Substitutions in a minibinder against a 4-hydroxybenzoyl-CoA thioesterase domain protein

Target, a 4-hydroxybenzoyl-CoA thioesterase domain protein from Piscirickettsiaceae: MKWQHPSPFILEHTVSEEDLDFLRHVNNKKYLSWLEWVSWQHSLSVGIDQALQQKVGKIMVVKQHELNYHAGCFLDDELLIGTWVGDQIGCCQRKRFYQIFRKSDQRLVFSGHTLWACMDLKTYRASVIPDEFIQPYLEN

Starting design, an 86-residue minibinder: NHEDLLKAVAILVKHISEEDAGKLIFFLNKAMNEGDLRRLIALADDVILWFEDYMSQVEEGSDDWKEYSEGKEYAEKALKELKALQ

A model of the two together, with the target as the first chain:
Amino acid sequence: MKWQHPSPFILEHTVSEEDLDFLRHVNNKKYLSWLEWVSWQHSLSVGIDQALQQKVGKIMVVKQHELNYHAGCFLDDELLIGTWVGDQIGCCQRKRFYQIFRKSDQRLVFSGHTLWACMDLKTYRASVIPDEFIQPYLEN
Amino acid sequence: NHEDLLKAVAILVKHISEEDAGKLIFFLNKAMNEGDLRRLIALADDVILWFEDYMSQVEEGSDDWKEYSEGKEYAEKALKELKALQ
Repeated sequence: MKWQHPSPFILEHTVSEEDLDFLRHVNNKKYLSWLEWVSWQHSLSVGIDQALQQKVGKIMVVKQHELNYHAGCFLDDELLIGTWVGDQIGCCQRKRFYQIFRKSDQRLVFSGHTLWACMDLKTYRASVIPDEFIQPYLEN
Repeated sequence: NHEDLLKAVAILVKHISEEDAGKLIFFLNKAMNEGDLRRLIALADDVILWFEDYMSQVEEGSDDWKEYSEGKEYAEKALKELKALQ
């Protein structure tokens, strides 16, 4: 696999009947649920959980997705779902990137990113991303 | 060249926390001193995000909405000017 990051966080998924539409391709909305899954698992793996979010009083919320479907996926396809966070350029927003490969032929079947923005839990307003959400990704 | 962005930030800092205002001003000054156009563009996007967020939480046409809209207009003008320099 030709990952666009040297150390992506990776989960495996085997396509099941629940993932398919009536044409027996993976339903495009399932890719979004896989992105949410891998993103949360990656966050947990670096120590950013609900307890830390409550302690700091901030969360990240989705502002935008870019989703690129390069190839259809079918029943029993074994997928590698990879993600990484982008560099911190501004102060309130950050991109998370994704690539999904099929194991059998090493094909890139999906790529994209999510633009995340920081929200203060007391005010429900935009806020600067706290170091607690940045530093754990840099240490790994 | 950064006059519009500074006007937008001057409006915004009256409405956000002192901590966030301090961080924003620090990053803005650093980006301006270093001539870091990429970071200036990203900071202008952040300022626009803040004004859009604040505008969404008040009645359209209210005094608060109008102030936030004015700040957003400065930030959008600044963003356009910065992108033209790329």

The site consists mainly of two target loops, Q88 to C92 and T123 to V128, bordered by strand residues including K58, Q93 and M119. Binder helix 3 runs across both loops, and helix 2 adds contacts through D20, K23 and F27. All structures and outcomes described here are computed predictions and have not been verified by measurement.

With Y54M in place, the target is predicted to be engaged better than by the starting design. Both side chains lie against target R125 from helix 3. Binder Q57 gains a hydrogen bond to the target T123 backbone, while binder D53 stops packing against target A126, so flexible methionine may let this end of the helix settle differently. The variant becomes the running best.

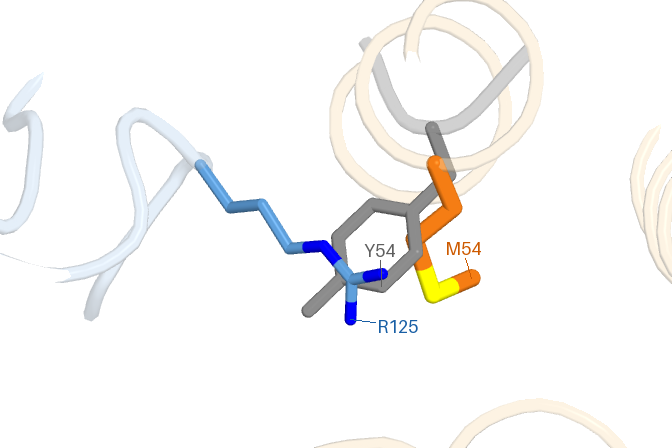
Y54M beside target R125, with the old side chain gray, the new one orange and target residues blue. Throughout, dashed lines are the polar contacts of just the one model drawn; only those that persist from model to model count as bonds in the text.

R39K produces weaker predicted binding. The helix 3 arginine hydrogen bonds to the backbone of target Q88 and I89, whereas lysine retains only the packing against I89. Its single amine probably cannot replace the broad guanidinium group, and R39 stays.

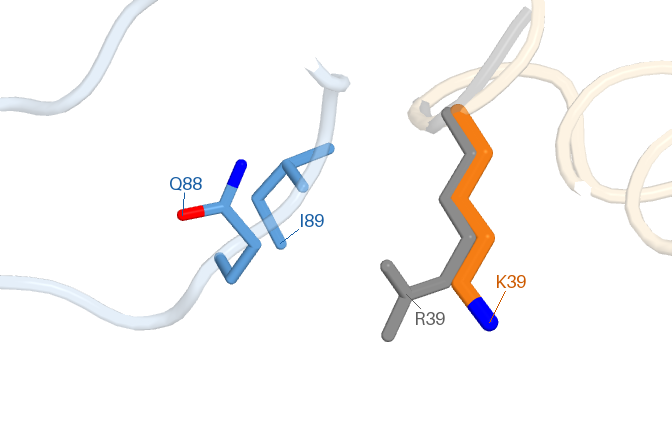
R39K with target Q88 and I89.

The L43K substitution is predicted to hurt binding severely. Leucine, on helix 3, covers target G90 and C91, and with lysine the binder cannot be placed reliably. Burying a charge against this loop is a likely cost. Leucine is retained.

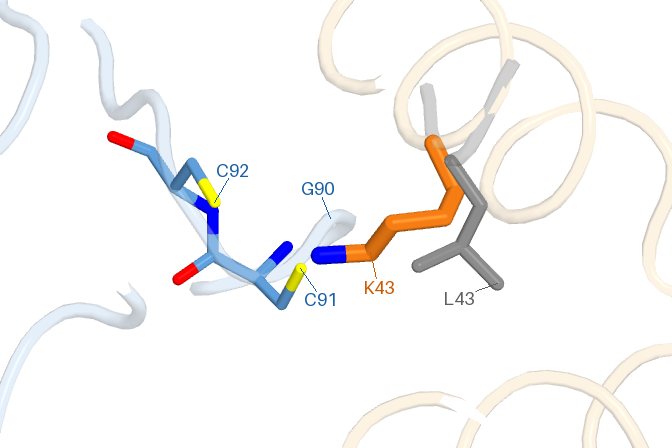
L43K overlaid on the earlier pose, with target G90, C91 and C92.

For the D53T variant, binding is expected to be stronger than the running best's. Threonine preserves this helix 3 position's contact with target R125 and its hydrogen bond to the A126 backbone, and also meets target M119. Its methyl group plausibly suits that nonpolar neighbor better than a carboxylate does. D53T is carried forward with Y54M.

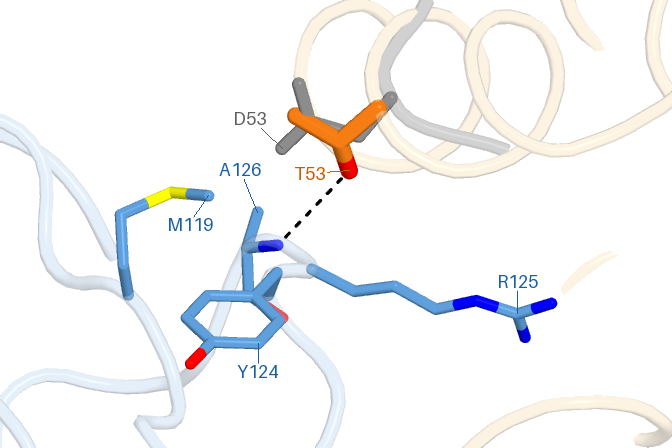
D53T among target M119, Y124, R125 and A126.

In the D20S variant, the modelled association is far weaker than in the running best. The helix 2 aspartate forms a salt bridge with target K58, hydrogen bonds to S127 and rests against V128. Short, neutral serine only grazes V128. Binder L43 also loses contact with target C91, and binder W50 with target S127, suggesting that D20 helps seat the wider interface. Aspartate stays.

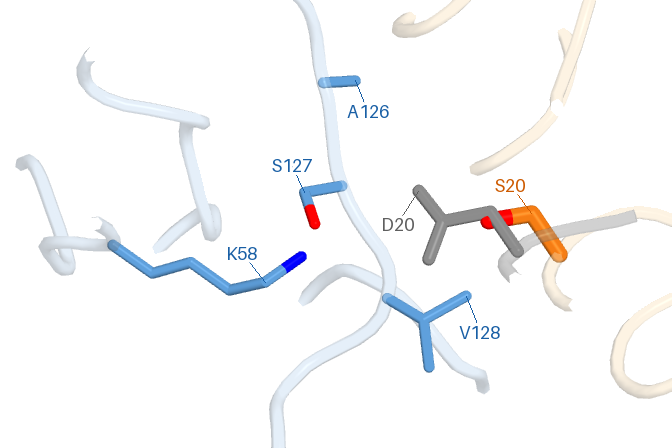
D20S with target K58, A126, S127 and V128.

With D20W in place, predicted engagement is far worse, and no dependable binding arrangement emerges. Tryptophan cannot pair with the charge of target K58 and may also crowd S127 and V128. It is not kept.

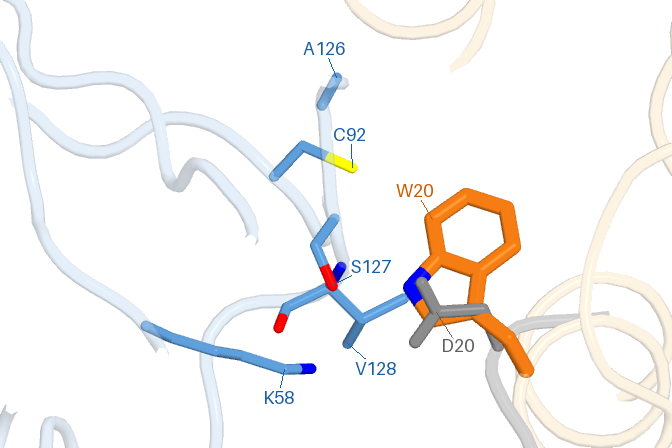
D20W overlaid on the earlier pose, with target K58, C92 and A126 to V128.

F27Y produces tighter predicted binding. Both rings reach from helix 2 to target C91, so the contacts do not explain the benefit of the added hydroxyl. F27Y joins Y54M and D53T in the running best.

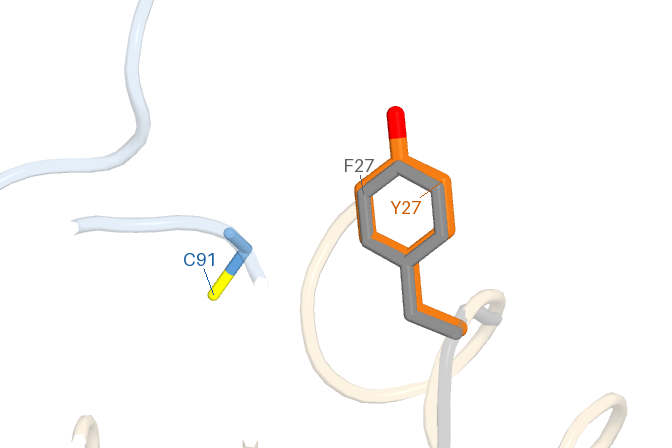
F27Y beside target C91.

The D20I substitution greatly hurts computed binding and leaves the binder's placement uncertain. In the running best, aspartate hydrogen bonds to the target V128 backbone in addition to engaging K58 and S127. Isoleucine can supply none of these polar interactions, which probably explains the loss, and it is set aside.

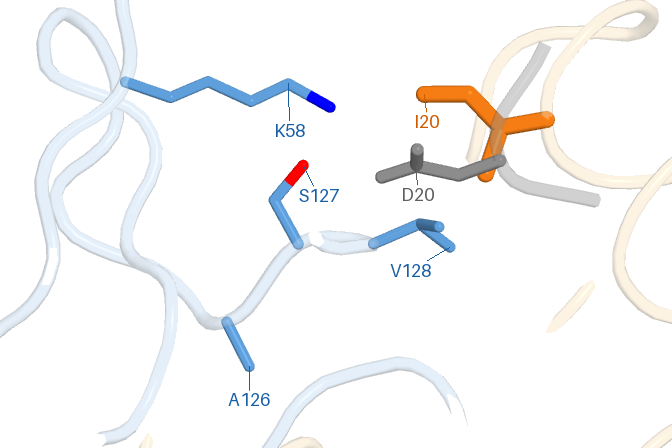
D20I overlaid on the earlier pose, with target K58 and A126 to V128.

For the M54A variant, binding is expected to be about on par with the running best's. Alanine still touches target R125, which gains packing from binder W50 and a hydrogen bond from binder Y68, and binder K23 forms a salt bridge with target D131. However, binder D20 loses its hydrogen bond to target S127, and W50 leaves target C91 and C92. These shifts may offset each other, and M54 remains.

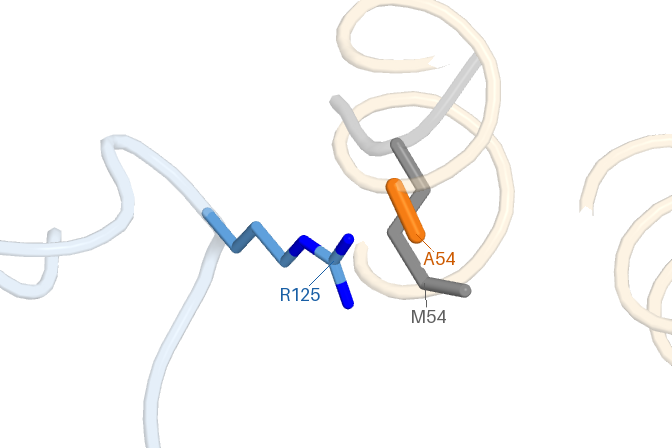
M54A beside target R125.

In the L43W variant, the predicted association is much weaker than in the running best, with no well-defined complex. The indole is probably too bulky for the space leucine fills against target G90 and C91. Hydrophobicity alone appears insufficient, and L43 stays.

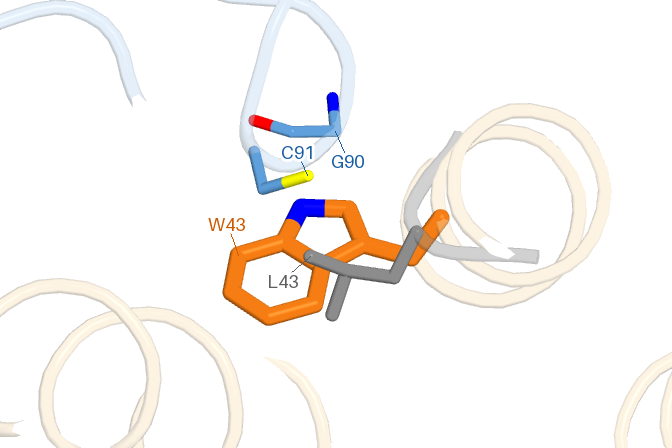
L43W with target G90 and C91.

With M54E in place, the target is predicted to be engaged far worse. Glutamate keeps the packing against target R125 and even adds a salt bridge, but that arginine loses its packing with binder T53 and its hydrogen bond with binder Q57. The new charge pair may draw R125 away from more useful partners. M54E is not adopted.

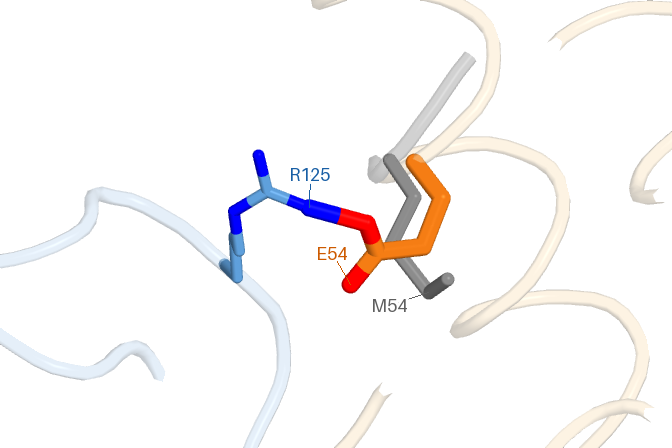
M54E beside target R125.

D20S, now in the background containing Y27, again produces much weaker predicted binding. Serine gives up the polar contacts with target K58, S127 and V128, and binder W50 again separates from S127. The tyrosine does not appear to compensate, so D20 is kept.

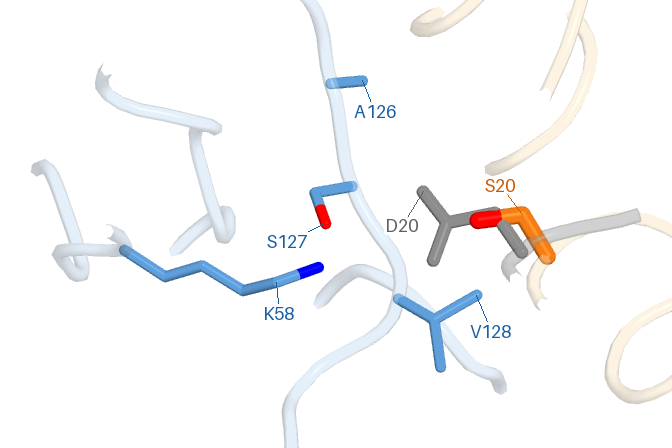
D20S near target K58, A126, S127 and V128.

The R38K substitution is predicted to hurt binding sharply. The helix 3 arginine lies against target I89, while the lysine variant has no reliable docked position. Charge is conserved, so arginine's shape or reach may matter, although this contact hardly explains so large a loss. R38 remains.

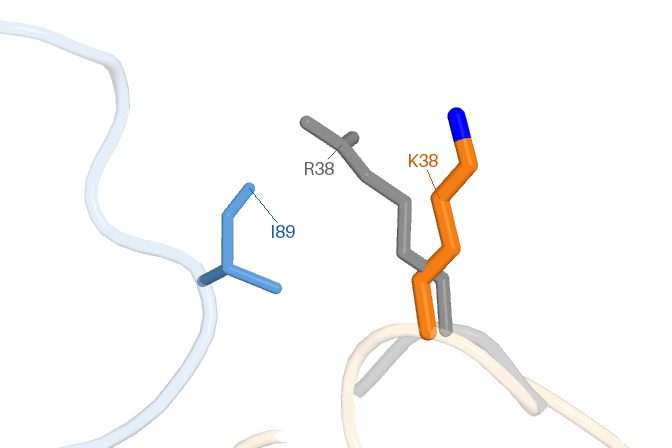
R38K overlaid on the earlier pose, with target I89.

For the Y68E variant, expected binding is roughly level with the running best's. The helix 4 tyrosine only brushes target R125, and glutamate makes no persistent target contact, consistent with a peripheral position. The running best is unchanged.

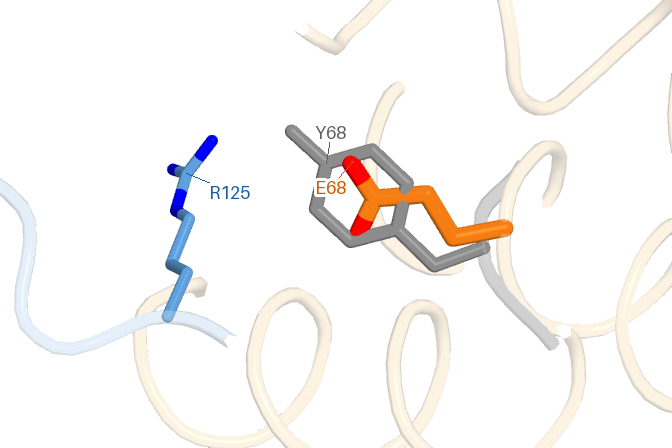
Y68E with target R125.

In the M54Y variant, the modelled association is about as strong as in the running best. The restored tyrosine lies against target R125, as methionine does. Methionine's earlier advantage is not evident with T53 and Y27 present and may depend on the background. M54 is retained.

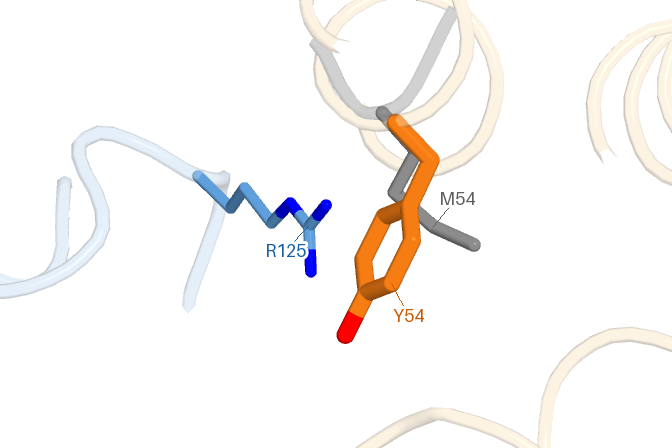
M54Y beside target R125.

With D45N in place, predicted engagement is far worse. The helix 3 aspartate makes only glancing contact with target Q93, and asparagine makes no lasting target contact. This small difference does not account for the outcome, though a longer-range effect of the lost charge is possible. D45 stays.

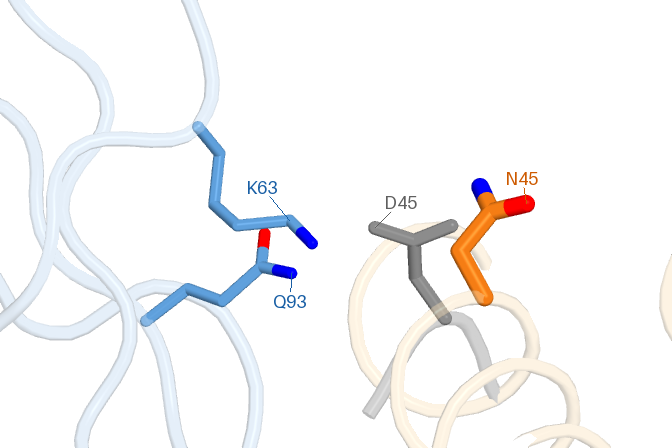
D45N with target K63 and Q93.

W50T produces far weaker predicted binding. From helix 3, tryptophan spans target C91 and C92 in one loop and A126 to V128 in the other, and hydrogen bonds to the A126 backbone. Threonine is presumably too small to bridge the loops. The variant cannot be positioned with confidence and is dropped.

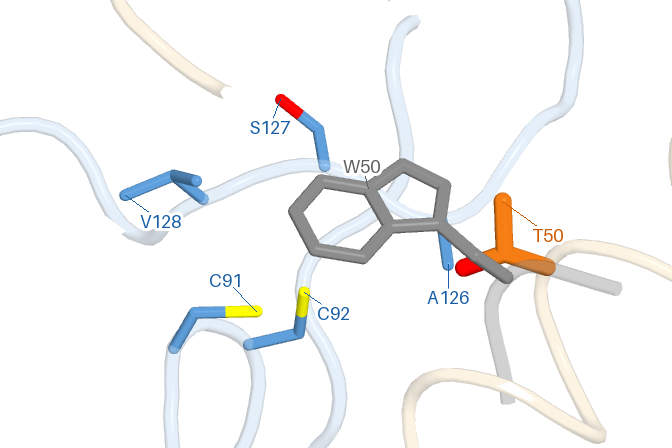
W50T overlaid on the earlier pose, with target C91, C92 and A126 to V128.

The best design overall carries F27Y, D53T and Y54M. It is predicted to bind far better than the starting design, with a confidently modelled interface.

Final design: NHEDLLKAVAILVKHISEEDAGKLIFYLNKAMNEGDLRRLIALADDVILWFETMMSQVEEGSDDWKEYSEGKEYAEKALKELKALQ

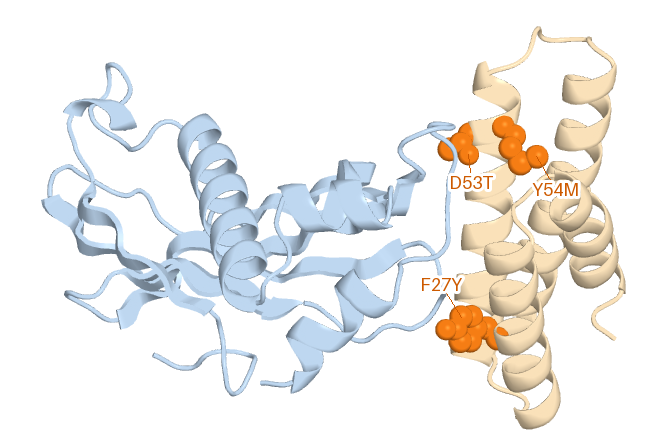
The final complex, with the target pale blue, the binder pale orange and side chains that differ from the start as orange spheres.

The predictions favor a binder that holds both target loops. At its center are a large aromatic, W50, bridging them and a medium-sized nonpolar residue, L43, over target G90 and C91. Binder D46 hydrogen bonds to target C91, C92 and Q93, although no variant tests it. On the flanks, the predictions favor aspartate at binder position 20, facing target K58 and S127, and arginines at 38 and 39, beside target I89. They also prefer threonine at 53, near target M119, and, for less clear reasons, tyrosine at 27 and aspartate at 45. Binder position 54 accepts methionine, alanine or tyrosine in the final background, and 68 tolerates glutamate. The predictions disfavor neutral replacements at 20 or 45, charge or extra bulk at 43, a small residue at 50, lysine at 38 or 39, and glutamate at 54, despite its salt bridge with target R125.